Ranking minibinder designs against yeast Vps25

The target is vacuolar protein-sorting-associated protein 25 (Vps25) from Saccharomyces cerevisiae.

Target sequence: MSALPPVYSFPPLYTRQPNSLTRRQQISTWIDIISQYCKTKKIWYMSVDGTVINDNELDSGSTDNDDSKKISKNLFNNEDIQRSVSQVFIDEIWSQMTKEGKCLPIDQSGRRSSNTTTTRYFILWKSLDSWASLILQWFEDSGKLNQVITLYELSEGDETVNWEFHRMPESLLYYCLKPLCDRNRATMLKDENDKVIAIKVV

Starting binder sequence: SDELVDELLRTKDYGTIEAYAKRFIRLVRRLRGGGDEETEEQRRSSDSSLSFIMEFLTWGDDSEDDIQKKKENLREIMEQIERLERELRAR

Structure prediction before any mutation:
């Protein structure tokens, strides 16, 4: 709850405004809410309906009564004030957020997708280029240049626990690492199924 | 009440309207366990929320549709203030 601004409790935020100037500010406010909430909670995904997803997609995620587990939450449904944003307006917010480069539409497998196959969004509280620079900094600071490092080690490894990309899904890491490859600073390595599993940064 | 809402908007008493918006923001912060002290991030969040709320309370012209929408928004803020004050007393 501390990750949410006071305006999250303002009921008119949830009703699409007919005036275009007010609506642009409304959408901008929602984008900031999404970005800040996900950054604070380290949430990499949201479903198209606004449901928060913390785990990889292999956890199909029937929620238990265990208080230590993360509870599924829909950010666009505020039960405290009994207000919800319509899906039509949610889609409008996602469209603008995508145009601003603050989220990335993906399908169920975590691959970049178009309108008809999008089931979720990666939330990019740092741009892909900013993530690439941070990861490059890790390779330099940790003495890992010219070594093959798996995407699993980058995400889950002990040597990345104090870095902001720790626990980033491997499917998102792929997109964050591509700028390094495009600049000829890295080579991606694939398994026999053509899946990228590692990177060598130079 | 409805009479107060009507009067504040008719007279364009934006100072009093802003005071309601600020009170709403303070109550929300207190209910979330915010202490008396604010971090810089919390201050920015409150300022941003205030700016947004004031836009919804004061935007537009004196057309009948705009005035009705502003009345609805101001009424909702006042109702939320009452709710939040009740919740804080129950603690």
């Amino acid at each position: 709850m501390s990750a949410l601004p006071p305006v999250y409790s303002f009921p008119p935020l949830y009703t699409r405004q007919p005036n275009s100037l007010t609506r642009r500010q409304q959408i901008s406010t929602w984008i900031d809410i999404i970005s800040q909430y996900c950054k604070t909670k380290k949430i990499w995904y949201m479903s198209v309906d606004g449901t928060v997803i913390n785990d990889n997609e292999l956890d199909s995620g029937s929620t238990d009564n265990d208080d230590s587990k993360k509870i599924s939450k829909n950010l666009f449904n505020n039960e405290d004030i009994q207000r919800s944003v319509s899906q039509v307006f949610i889609d409008e917010i996602w469209s603008q957020m995508t145009k601003e480069g603050k989220c990335l539409p993906i399908d169920q497998s975590g691959r970049r997708s178009s309108n008809t196959t999008t089931t979720r969004y990666f939330i990019l509280w740092k741009s892909l280029d900013s993530w690439a620079s941070l990861i490059l900094q890790w390779f330099e600071d940790s003495g890992k240049l010219n070594q093959v490092i798996t995407l699993y080690e980058l995400s889950e490894g002990d040597e990345t626990v104090n870095w902001e990309f720790h626990r980033m899904p491997e499917s998102l890491l792929y997109y964050c690492l591509k700028p390094l490859c495009d600049r000829n600073r890295a080579t991606m390595l694939k398994d026999e199924n053509d899946k990228v599993i590692a990177i060598k940064v130079v | 009440s409805d009479e107060l809402v009507d009067e504040l908007l008719r007279t364009k008493d934006y100072g009093t309207i802003e005071a309601y918006a600020k009170r709403f923001i303070r109550l929300v912060r207190r209910l979330r366990g915010g202490g008396d002290e604010e971090t810089e991030e919390q201050r920015r969040s409150s300022d941003s929320s205030l700016s947004f709320i004031m836009e919804f309370l004061t935007w537009g012209d004196d057309s009948e549709d705009d005035i009705q929408k502003k009345k609805e928004n101001l009424r909702e803020i006042m109702e939320q203030i009452e709710r939040l004050e009740r919740e804080l007393r129950a603690r």

Every structure and binding effect described here is predicted by computer rather than measured.

1. Binder N73, in helix 4, rests against target P12. What does N73W do? Prediction: The design ranks about level with the start, which remains the working design. The larger tryptophan keeps the proline contact and reaches target Q17, apparently to little benefit.

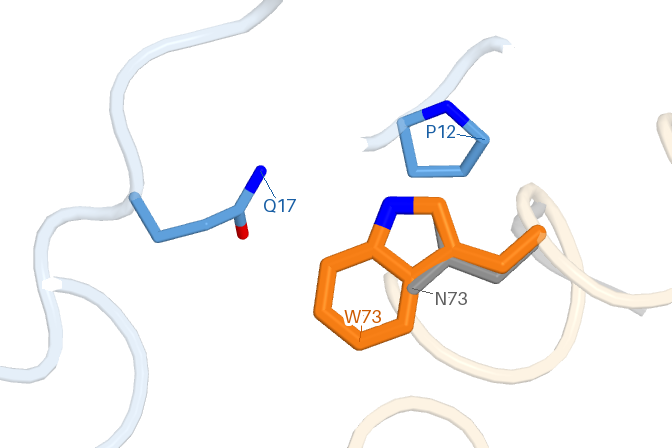
N73W beside target P12 and Q17, with the old side chain gray, the new one orange and target residues blue. Dashes in these pictures mark polar contacts in a single prediction; the text goes by what most predictions agree on, which may be fewer bonds.

2. Binder S51, in helix 3, has no stable contact with the target. How does S51E fare? Prediction: Predicted affinity holds steady, and the edit is dropped. Glutamate finds no lasting partner either, which probably explains the tie.

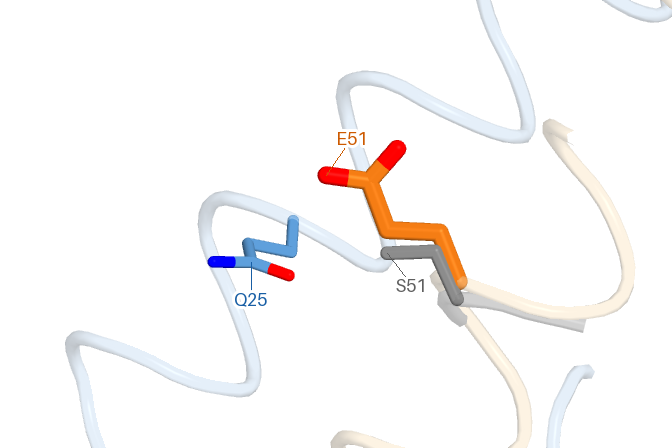
S51E with target Q25.

3. In helix 2, binder R32 lies against target L4 and hydrogen-bonds to the backbone of L4 and P5. What follows from R32N? Prediction: Predicted affinity rises slightly, and this becomes the working design. The shorter, neutral asparagine gives up those bonds and only grazes target S2, so the contacts do not explain the gain.

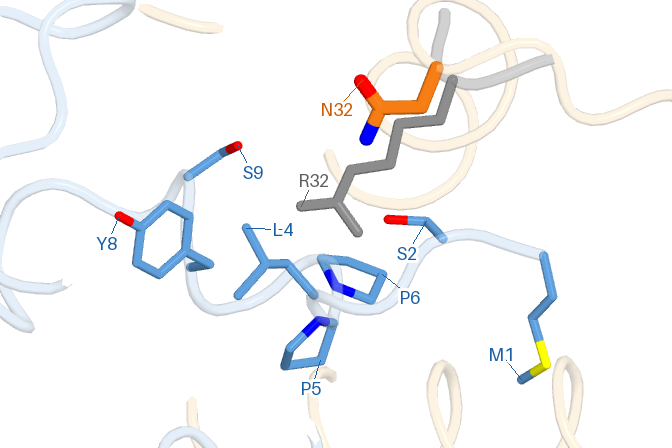
R32N near the target's N-terminus, including S2, L4 and P5.

4. Binder E72, in helix 4, makes no lasting target contact. Does reversing its charge with E72R matter? Prediction: The rank hardly moves, so E72 stays. Arginine is equally unengaged, suggesting that charge here means little to the target.

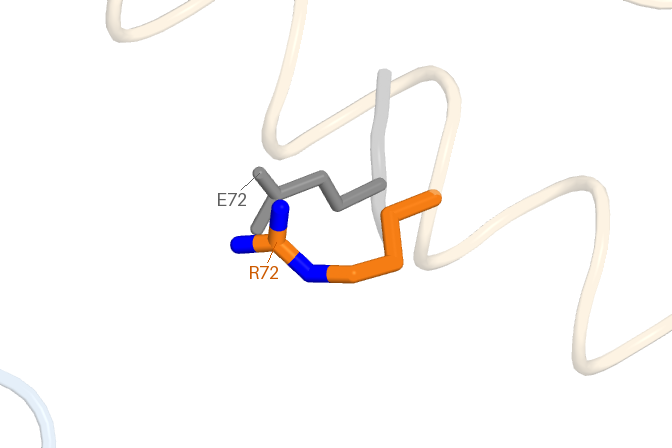
E72R, with no target residue close enough to show.

5. Binder E41, in helix 3, touches target M1 in the working design. What is the effect of E41L? Prediction: The design is predicted to bind more weakly and is set aside. Leucine sits against target Q36 instead. That polar neighbor may suit glutamate better, since the two hydrogen-bond in the starting design.

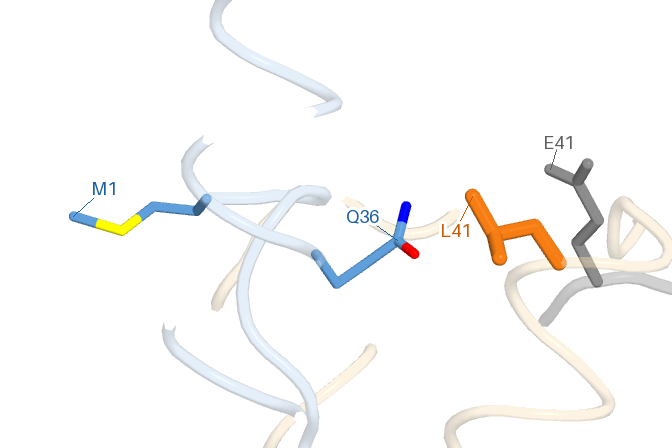
E41L with target M1 and Q36.

6. Binder V28, in helix 2, nestles against target P6 and S9. Where does V28Y rank? Prediction: It ranks higher and becomes the working design. Tyrosine keeps both contacts, adds target P5 and hydrogen-bonds to the backbone of L4 and P5. The likely advantage is a broad ring that covers the prolines, tipped with a hydroxyl that can reach the main chain.

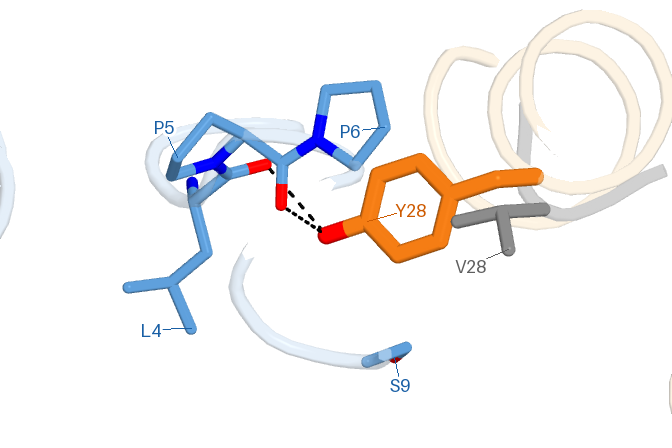
V28Y with target L4, P5, P6 and S9.

7. Binder N32 now just brushes target M1 and S2. What happens when N32R restores the starting residue? Prediction: Predicted affinity falls, and the working design keeps N32. Arginine forms a salt bridge with target D80 instead of its earlier backbone bonds. That pairing may not repay the cost of immobilizing a long side chain and stripping water from its charge.

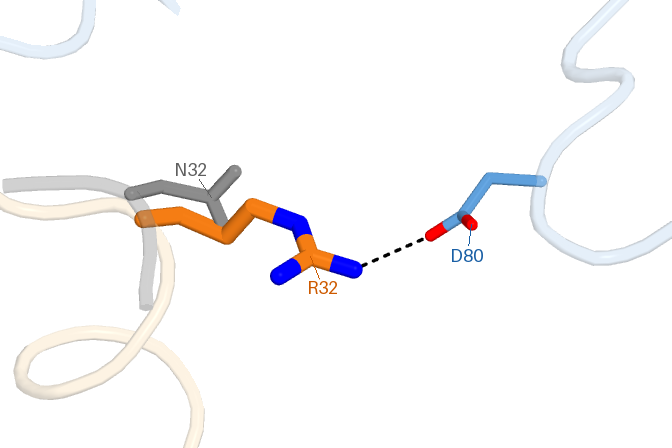
N32R with target D80.

8. Binder Y28 covers target P5, P6 and S9 and bonds to the nearby backbone, while binder E38, in a loop, has no steady target partner. How does Y28V/E38M compare? Prediction: The pair ranks lower, and neither edit is kept. Valine touches only target P6 and S9, and methionine makes no stable contact. Given design 6, losing tyrosine is the probable cause, though E38M is not tested alone.

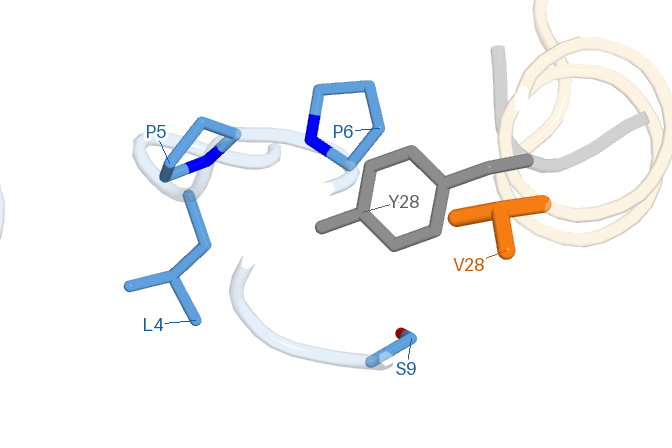
Y28V with target L4, P5, P6 and S9.

9. Binder E72 still lacks a steady target contact. What does E72R do with binder Y28 present? Prediction: Predicted binding is essentially unchanged, and the working design stands. Arginine again engages nothing on the target, probably because it lies too far away.

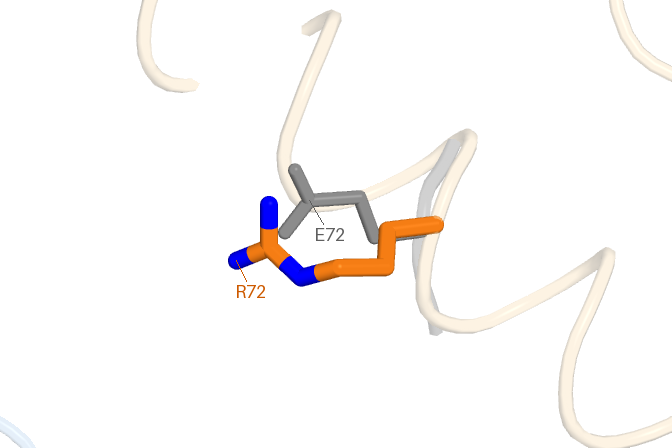
E72R, with no target residue within drawing range.

10. Binder D66, in helix 4, has no consistent contact with the target. What comes of D66T? Prediction: The two designs rank about equally, so D66 remains. Threonine also goes without a target partner, so removing the charge seems neither to break nor to build anything important.

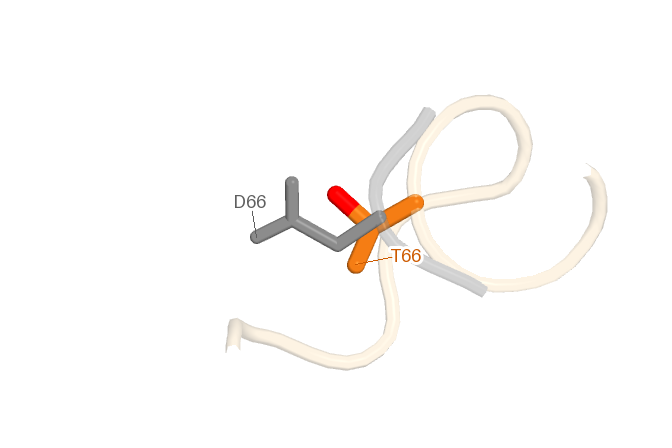
D66T, with no target residue near enough to appear.

11. Binder N32 lightly touches target M1 and S2, and binder F52, in helix 3, presses against target V7, F10, L13, Q25, Q26 and T29. What does N32R/F52T bring? Prediction: This design is predicted to bind more tightly, and both edits enter the working design. Arginine again pairs with target D80. Threonine keeps contact with target V7, Q25 and T29 and hydrogen-bonds to the latter two, while binder F56 picks up target L13 and Q26. Because N32R alone ranks lower in design 7, F52T probably drives the gain, by itself or in concert with arginine. Its hydroxyl can satisfy polar groups that phenylalanine merely covers.

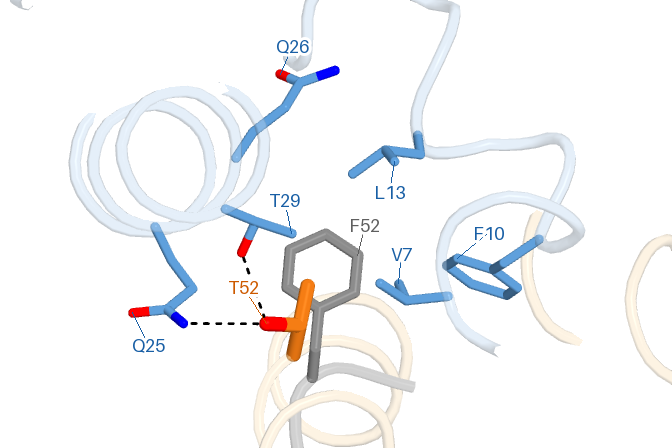
F52T with target V7, F10, L13, Q25, Q26 and T29.

12. In this working design, binder E72 has no lasting hold on the target. How does E72R rank here? Prediction: It comes out about even and is not carried forward. As before, arginine finds no target partner, consistent with a position outside the interface.

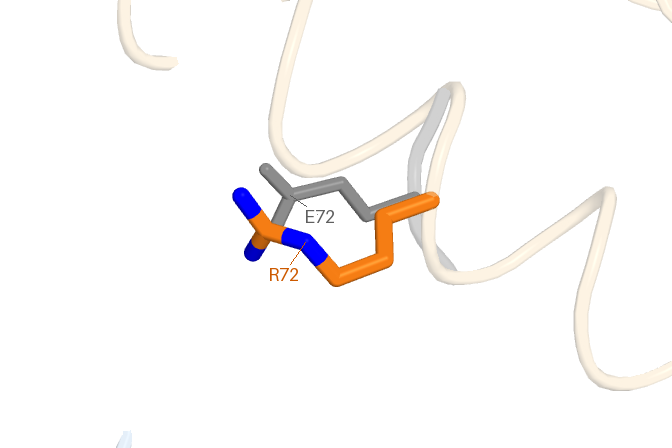
E72R, with no target residue close enough to draw.

13. Binder R83, in helix 4, forms a salt bridge with target D80. What is the result of R83H? Prediction: Predicted affinity stays much the same, and the binder keeps arginine. Histidine only skims target D80, which suggests that the bridge contributes little.

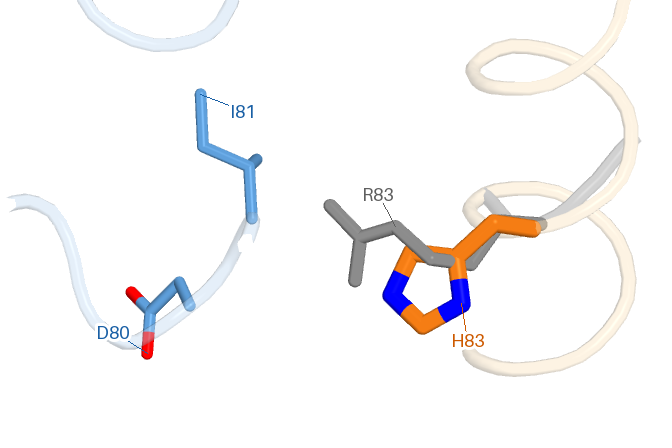
Binder edit R83H with target D80 and I81.

14. Binder W59, in a loop, lies against target N19, L21 and T22 and hydrogen-bonds to N19. How does W59G fare? Prediction: It ranks slightly higher and becomes the working design. Glycine makes no stable target contact, but binder D66 takes over the bond to target N19, and binder E55 gains one to the backbone of target T22. Removing the bulky ring may let these polar groups settle closer.

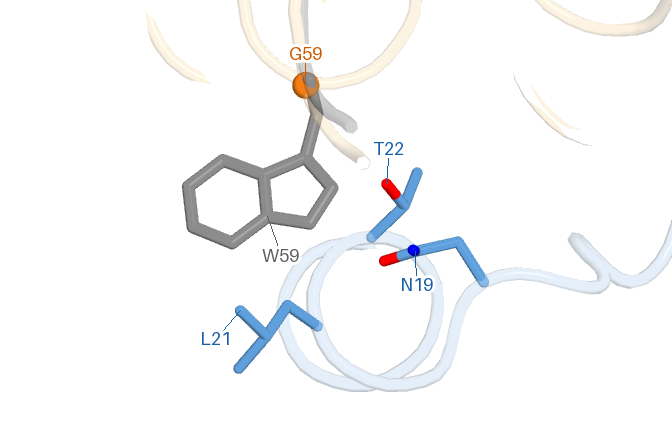
W59G with target N19, L21 and T22.

15. Binder E55, in helix 3, contacts target T22 and Q25, hydrogen-bonding to both the side chain and backbone of T22. What does E55Q change? Prediction: The ranking is practically unaffected, and E55 stays. Glutamine loses the backbone bond but keeps the other contacts, so the negative charge appears dispensable.

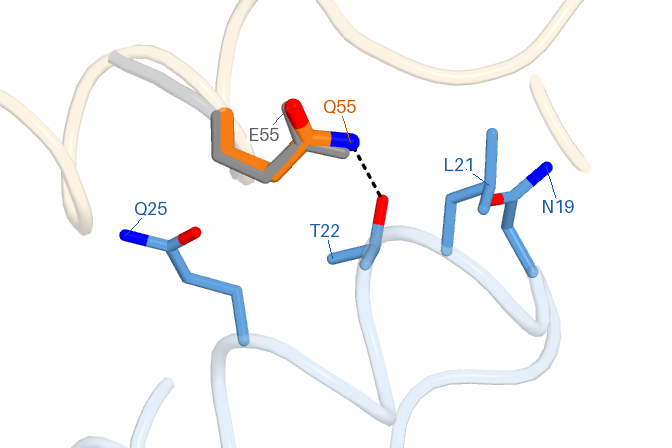
E55Q with target N19, L21, T22 and Q25.

The best overall is design 14, which differs from the start by V28Y/F52T/W59G, with position 32 back to arginine. It ranks far higher than the start, and its interface is predicted with confidence.

Final binder sequence: SDELVDELLRTKDYGTIEAYAKRFIRLYRRLRGGGDEETEEQRRSSDSSLSTIMEFLTGGDDSEDDIQKKKENLREIMEQIERLERELRAR

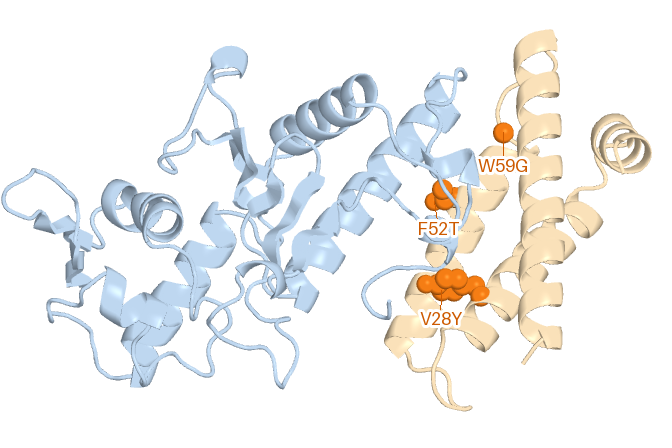
The final complex, with the target pale blue, the binder pale orange and side chains that differ from the start as orange spheres.

The predictions favor a binder that covers the target's proline-rich stretch from P5 to L13 with largely nonpolar side chains. Binder F24, I53, F56 and I77 gather around target F10, while binder I25 and S49 meet target P6, though none of these positions is varied. Among the edited binder positions, 28 favors tyrosine, which combines proline packing with a backbone hydrogen bond. Position 52 appears to favor a small hydroxyl-bearing residue that bonds to target Q25 and T29. Glycine at 59 has a slight edge over tryptophan, with polar binder residues at 55 and 66 engaging target T22 and N19.

The predictions argue against valine at binder position 28, leucine at 41, and arginine at 32 while 52 is phenylalanine. They show little return from changing charge at binder positions 51, 72 or 83, and a salt bridge to target D80 is not in itself a reason to expect tighter binding.